Q: How can an antibody hold a site that mixes exposed hydrophobic side chains with rings and charges, covering the greasy parts without stranding the polar ones? The site is on a GreA/GreB family elongation factor from an unclassified Bradyrhizobium, possibly one domain of it.

Target: MTDENNLEGVIRMGSRVTYRDDETGASREIVLVYPHEANIELNRVSVLTPVGAALIGLSPGQRIDFETPHKRTRGLTVLAVSE

Starting Fv: VH: QVQLQESGPGLVKPSETLSLTCTVSGGSISSRLTSWGWIRQPPGKGLEWIGSIVDRGSTSYNPSLKSRVTISVDTSKNQFSLKMNSMTAADTAVYYCARERFILLTSGGRRMVYAIDYWGQGTLVTVSS VL: QSALTQPPSVSGAPGQRVAISCTGSSANIGAGEYVHWYQQLPRTAPKLLIYGASYRPSGVPDRFSGSQSGTSASLVITGLQPEDEADYFCQSYDISLNALVFGTGTKVTVL

Folding the sequences together gives this model.
Amino acid sequence: MTDENNLEGVIRMGSRVTYRDDETGASREIVLVYPHEANIELNRVSVLTPVGAALIGLSPGQRIDFETPHKRTRGLTVLAVSE
Amino acid sequence: QVQLQESGPGLVKPSETLSLTCTVSGGSISSRLTSWGWIRQPPGKGLEWIGSIVDRGSTSYNPSLKSRVTISVDTSKNQFSLKMNSMTAADTAVYYCARERFILLTSGGRRMVYAIDYWGQGTLVTVSS
Amino acid sequence: QSALTQPPSVSGAPGQRVAISCTGSSANIGAGEYVHWYQQLPRTAPKLLIYGASYRPSGVPDRFSGSQSGTSASLVITGLQPEDEADYFCQSYDISLNALVFGTGTKVTVL
């Protein structure tokens, strides 16, 4: 079984992700995209951003810390993933 | 191991269209977190990124070249291609195809890098009458 | 037109240390985008030498090292050897251009 074919529910390029910012409690929904496809107004977030890099490979219920561009550590929790 | 091979004419007349193809072997063009790019280097000069394409056809282009460049992919042939219109003598260069990878760095927090990990041998394209 | 600037040349004797700077802007290195380095031996294609500022691919000797801070990056070669004579290019992503950008290139000469 290849990892690519058995990754249902795992965040990958193109996933629609709902996550919670653990500091504020706010939820956000984004689509994870390649850099040239990014669009803030459409919530399309590049994999090169700290948030995008933190999310890739995670599944609902998982939490991870990441470093913002301003060198602050932030936490997020994955709430939902869809294609 | 992945190998990249450029093919196409080495001589193009001014105002005509350059057409190059890159054949990918030893791996699939449909790989995730991968884009496929074209870079050029005028003789004795530096490197200029032309553009890239992902397997689903989404393209990214150098803004300075975008008006005359088209990159396409043919996944059934494991190939991607460059067309560049309105060639001039300034476009004389070695043209490289390349594999570009998105690599997750996990030490010290998660960050993604976007680097060229494989280059073709290059093909010289001369623009001359 | 280059978003990243490098010295045109550096030189050193065998065994010495040379350093190559790569100066960018707030739109690339200063935005937190990582720098990669490529070695181009005479009449050959470039080869990935350093990625993610400081990581070496398999097969690259540990005498090559990299770092970045602020809007700049550096490639250091210690124990300089004759086979290190080449052109070296830095490369990053520029968020304002939505483009991969290369440095101006540095020729390393071994005396």

A: It needs both shape and chemistry to match. All structures and effects here are computed, with each outcome resting on a model's assessment of the interface, not on measurement. Numbering runs sequentially along each chain. Each variant is compared with the template, the best design so far.

Q: Take three heavy-chain edits: V to S at position 54, F to H at 102 and R to K at 110. V54 rests on target Y34, and F102 on Y34, P35, V47 and L48. R110 hydrogen-bonds to the target backbone at A53, A54 and I56 and lies against A54 and I64. Would you expect a looser hold?

A: Yes, the predicted hold is far looser, with no reliable pose. Two hydrophobic contacts turn polar, and lysine offers fewer hydrogen bonds than arginine; any of these could matter.

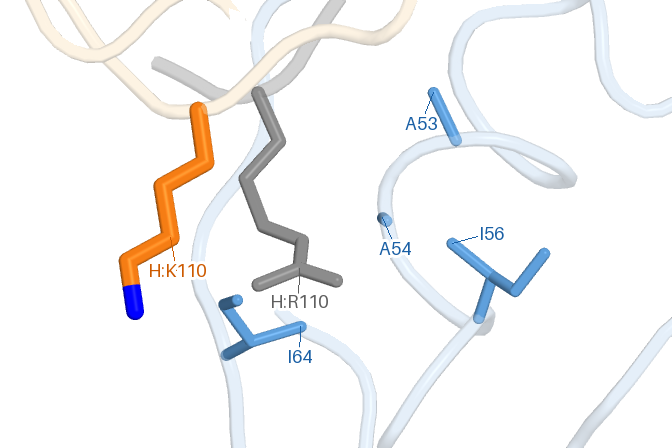
Heavy-chain R to K at 110 on the template's pose near target A53, A54, I56 and I64, with old side chain gray, new orange and target blue. Dashes in these pictures mark polar contacts in a single prediction; the discussion ignores those that don't recur across predictions.

Q: Heavy-chain S58 hydrogen-bonds to target H36 and E37. Heavy-chain L104 grazes A53 and I56, and light-chain E33 grazes L48. Is S to R at 58, L to W at 104 and E to F at 33 a gain, loss or neutral?

A: A large predicted loss, without a convincing pose. All three side chains grow, so crowding is plausible.

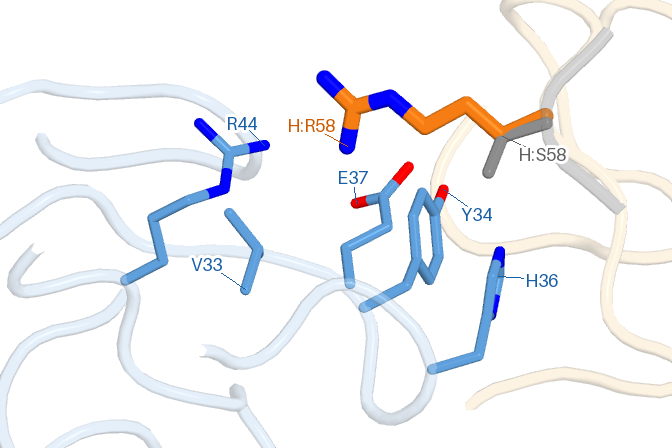
Heavy-chain S to R at 58 on the template's pose near target H36 and E37.

Q: Heavy-chain R56 lies on target Y34 and forms a salt bridge with E37. Which way does binding move with R to Q there, plus R to F at heavy-chain 110, the backbone contact?

A: Sharply downward in the prediction, and the pose is uncertain. Phenylalanine cannot donate arginine's side-chain hydrogen bonds, though the two edits cannot be separated.

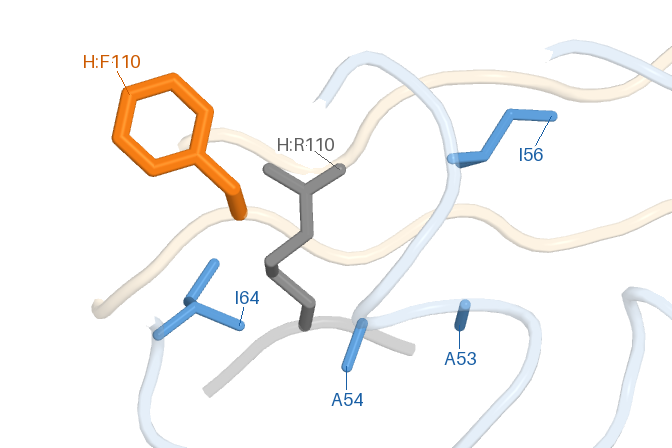
Heavy-chain R to F at 110 on the template's pose near target A53, A54, I56 and I64.

Q: Heavy-chain S60, in CDR-H2, sits against target H36. Would S to A at position 60 loosen the hold?

A: No, it is predicted to tighten it, and A60 enters the template. Alanine keeps the H36 contact, probably covering the ring without burying a hydroxyl.

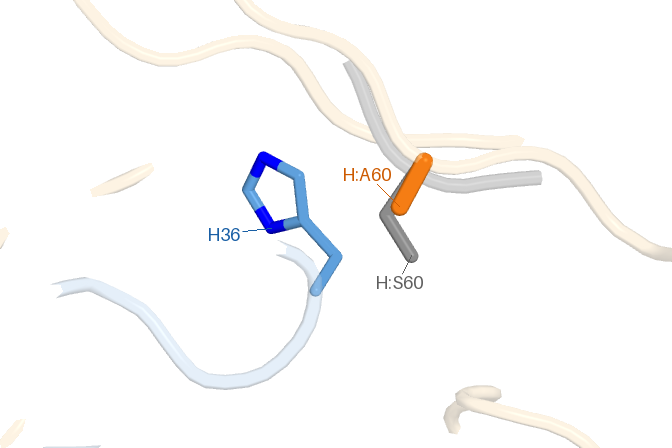
Heavy-chain S to A at 60 beside target H36.

Q: How would you label heavy-chain S to T at 58 with L to W at 104? The serine bonds to target H36 and E37, while the leucine skims A53 and I56.

A: A large computed loss, with no dependable pose. Threonine keeps the hydroxyl, so its extra methyl or the bulky tryptophan may fit poorly.

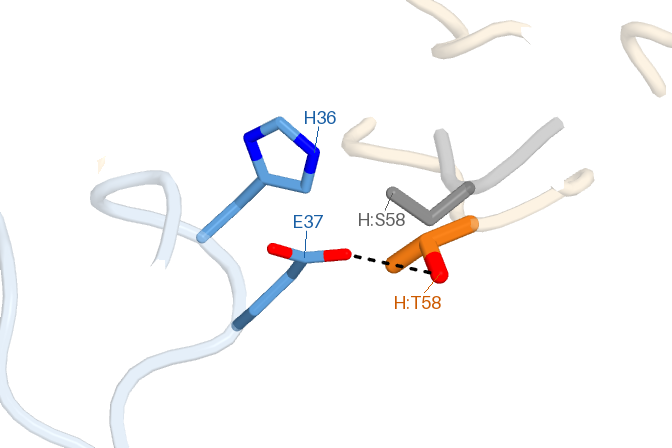
Heavy-chain S to T at 58 beside target H36 and E37.

Q: Heavy-chain R32 is near the like-charged target R12, heavy-chain T34 has a backbone hydrogen bond with target Y34, and heavy-chain R111 brushes A53. Where does binding go with R to A at 32, T to S at 34 and R to S at 111?

A: Far down, by prediction, and no pose is trustworthy. The contacts do not explain this well, since removing a repulsion should help.

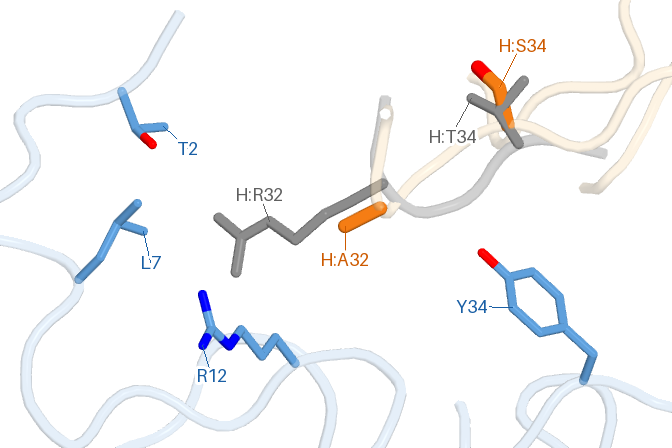
Heavy-chain R to A at 32 and T to S at 34 on the template's pose near target R12 and Y34.

Q: Heavy-chain V54 and R56 both touch target Y34, and R56 pairs with E37 while sitting near the positive R44. Do V to S at 54 and R to W at 56 weaken the grip?

A: Yes, greatly, in the model, which finds no firm pose. Serine may cover Y34 poorly, or tryptophan may crowd it.

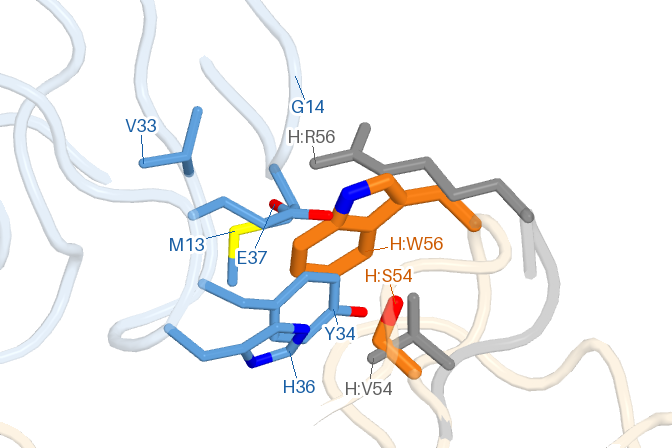
Heavy-chain V to S at 54 and R to W at 56 on the template's pose near target Y34 and E37.

Q: Gain, loss or neutral for heavy-chain L to I at 33, F to S at 102 and R to D at 110? L33 lightly touches target M13 and Y34, F102 covers the hydrophobic patch, and R110 bonds to backbone.

A: A large predicted loss, leaving the pose unresolved. Serine probably leaves the patch bare, and aspartate cannot donate hydrogen bonds to carbonyls.

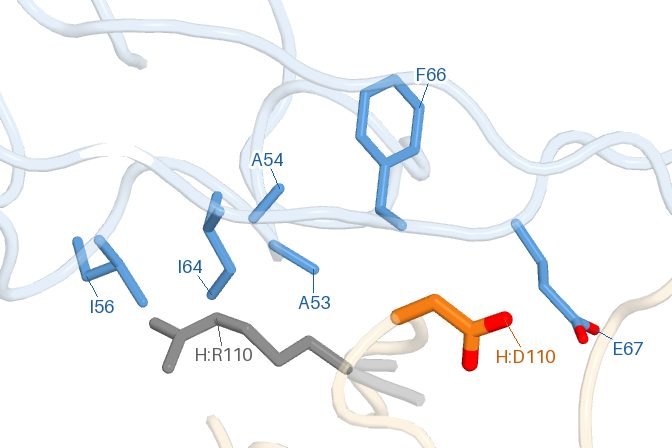
Heavy-chain R to D at 110 on the template's pose near target A53, A54, I56 and I64.

Q: Heavy-chain T59 just reaches target H36, and light-chain Y93 rests on P35 and L48. Which direction does binding take with T to I at 59 and Y to K at 93?

A: Steeply downward, as modelled, with no credible pose. A charge replacing a ring on nonpolar residues is a likely cause, although isoleucine may contribute.

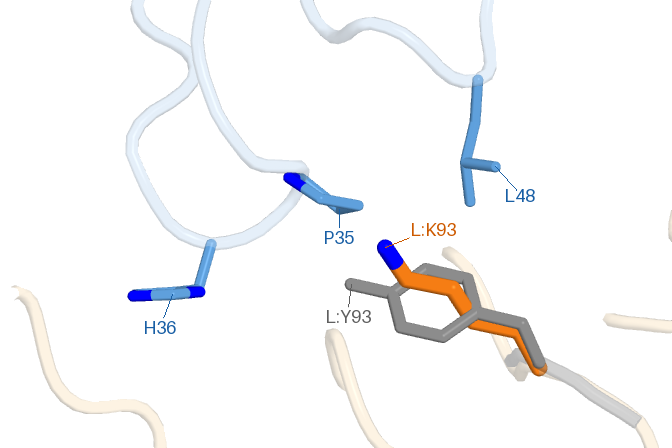
Light-chain Y to K at 93 on the template's pose near target P35 and L48.

Q: Would heavy-chain T to I at 34, A to H at 60 and M to F at 112 loosen things? The old residues contact target Y34, H36, and V47 with L48, respectively.

A: Yes, the expected hold is much weaker and the pose unsettled. Rigid rings may not fit where a small alanine and a flexible methionine sit.

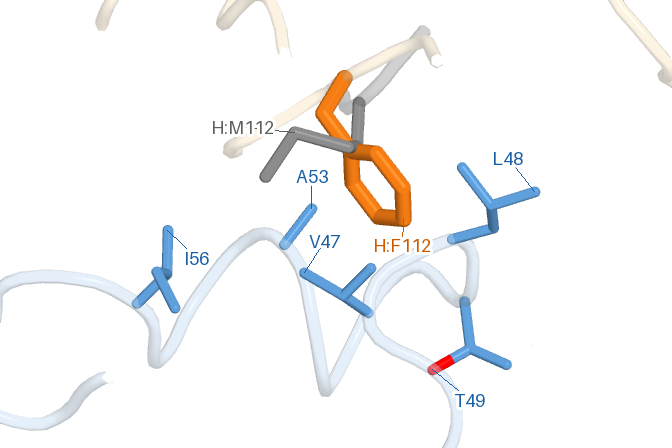
Heavy-chain M to F at 112 on the template's pose near target V47 and L48.

Q: What label suits heavy-chain V to T at 54, on target Y34, with F to I at 102, on Y34, P35, V47 and L48?

A: Loss, a large one in the prediction, with no assured pose. Threonine adds polarity and isoleucine lacks the broad ring, so either could spoil the packing.

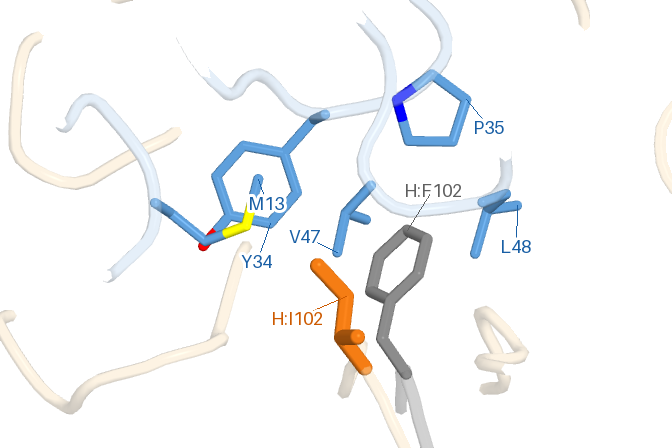
Heavy-chain F to I at 102 beside target Y34, P35, V47 and L48.

Q: Consider heavy-chain R to T at 56, which touches target Y34 and bridges to E37 near R44, with light-chain E to L at 33, which skims L48. Which way does binding move?

A: Upward, by prediction, and both edits join the template. T56 has no steady target contact, while light-chain L33 now packs against L48. The salt bridge is evidently dispensable here. Better hydrophobic cover, relief from R44 repulsion, or both may explain the gain.

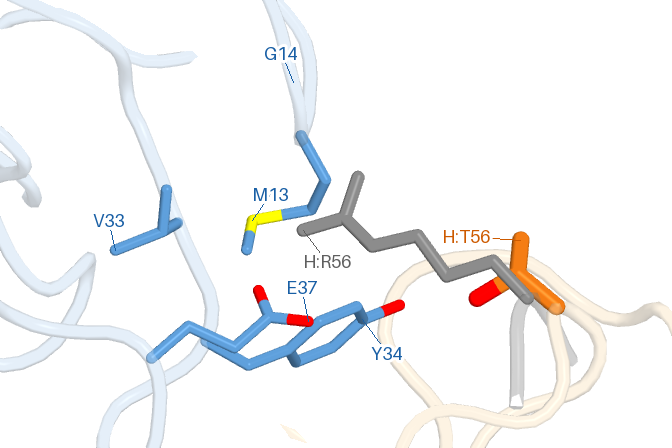
Heavy-chain R to T at 56 beside target Y34 and E37.

Q: Heavy-chain V54 touches target Y34, heavy-chain G57 has no lasting contact, and light-chain N98 grazes P35 and H36. Do V to F at 54, G to R at 57 and N to K at 98 loosen the hold?

A: No, the modelled hold tightens, and all three are carried forward. F54 spans Y34 and H36, K98 lies against H36, and R57 still has no steady contact. Heavy-chain D55 also gains packing on Y34, and T59 a backbone hydrogen bond with H36. Fuller cover of the two rings seems helpful, but no single edit can take the credit.

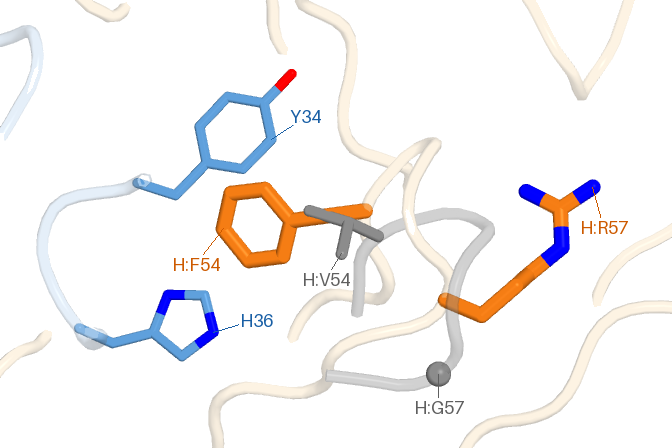
Heavy-chain V to F at 54 and G to R at 57 near target Y34 and H36.

Q: Heavy-chain L33 now packs against target M13 and I56, with a backbone hydrogen bond to Y34. Is L to V at 33 a gain, loss or neutral?

A: A predicted loss. Valine keeps M13 but drops the I56 contact and the hydrogen bond. Leucine's reach and shape probably matter, which also fits the earlier isoleucine variant.

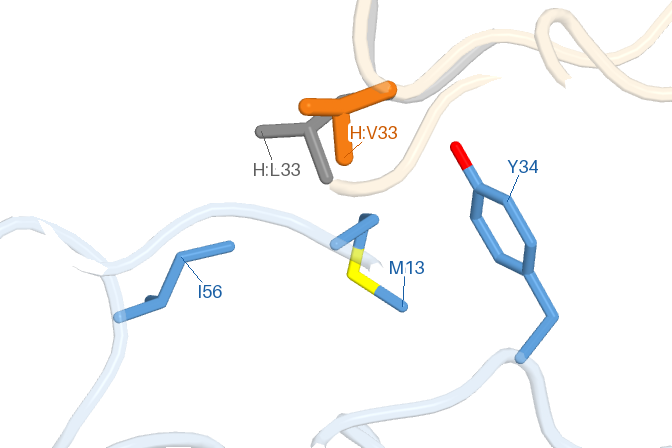
Heavy-chain L to V at 33 beside target M13, Y34 and I56.

Q: Where does binding head with heavy-chain S to E at 58, the partner of target H36 and E37, and F to L at 102, on the hydrophobic patch?

A: Far downward in the computation, and the antibody adopts a different pose. E58 bonds to and rests on target H70, while L102 meets F66 and E67. Repulsion from E37 or loss of the ring may disfavor the original site.

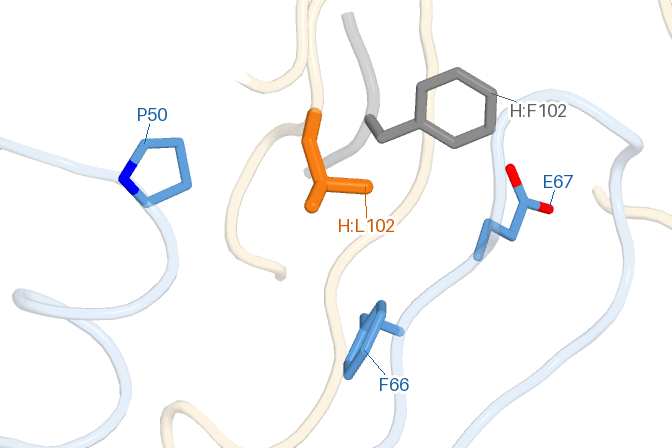
Heavy-chain F to L at 102 near target P50, F66 and E67, with the template overlaid on the variant's pose.

Q: Heavy-chain F102 and light-chain Y93 share target P35 and L48. Would F to W at 102 and Y to A at 93 loosen the hold?

A: Yes, a much looser hold is predicted, with no clear pose. Tryptophan may be too large, and alanine gives up a ring's worth of cover.

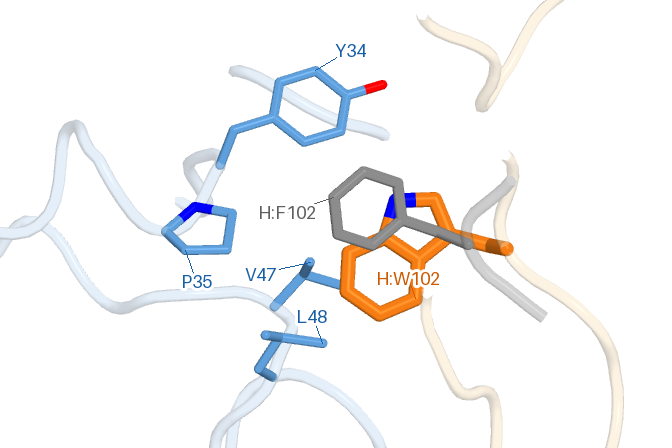
Heavy-chain F to W at 102 on the template's pose near target Y34, P35, V47 and L48.

Q: Which design comes out best?

A: The one carrying heavy-chain F54, T56, R57 and A60 with light-chain L33 and K98. It is predicted to bind far better than the start, with a confident interface.

Final Fv: VH: QVQLQESGPGLVKPSETLSLTCTVSGGSISSRLTSWGWIRQPPGKGLEWIGSIFDTRSTAYNPSLKSRVTISVDTSKNQFSLKMNSMTAADTAVYYCARERFILLTSGGRRMVYAIDYWGQGTLVTVSS VL: QSALTQPPSVSGAPGQRVAISCTGSSANIGAGLYVHWYQQLPRTAPKLLIYGASYRPSGVPDRFSGSQSGTSASLVITGLQPEDEADYFCQSYDISLKALVFGTGTKVTVL

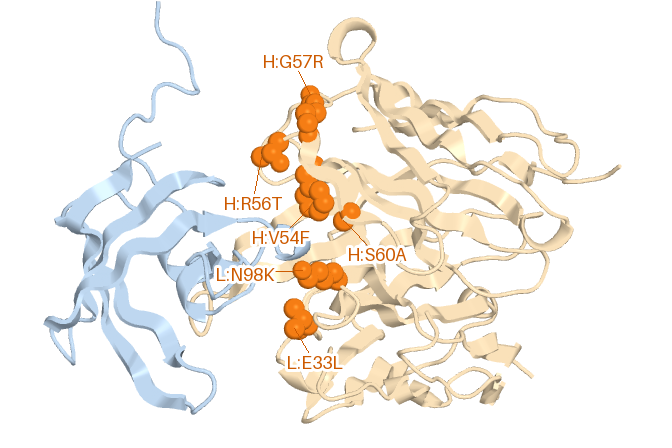
The final complex, with target pale blue, binder pale orange and changed side chains as orange spheres.

Q: What does this target want from a binder?

A: The predictions favor hydrophobic cover of target Y34, P35, V47 and L48, supplied by heavy-chain F102, M112 and Y114 and light-chain L33 and Y93. Around target Y34, H36 and E37, they favor an aromatic at heavy-chain 54, a small hydrogen-bonding serine at 58 and alanine at 60, with light-chain K98 alongside. Heavy-chain L33 supplies reach to M13 and I56, and R110 supplies hydrogen bonds to the target backbone.

They argue against shortening heavy-chain L33, putting polar groups on the hydrophobic patch, or replacing heavy-chain S58, F102 or R110. Those three are only ever changed alongside other edits, so their individual importance remains an inference.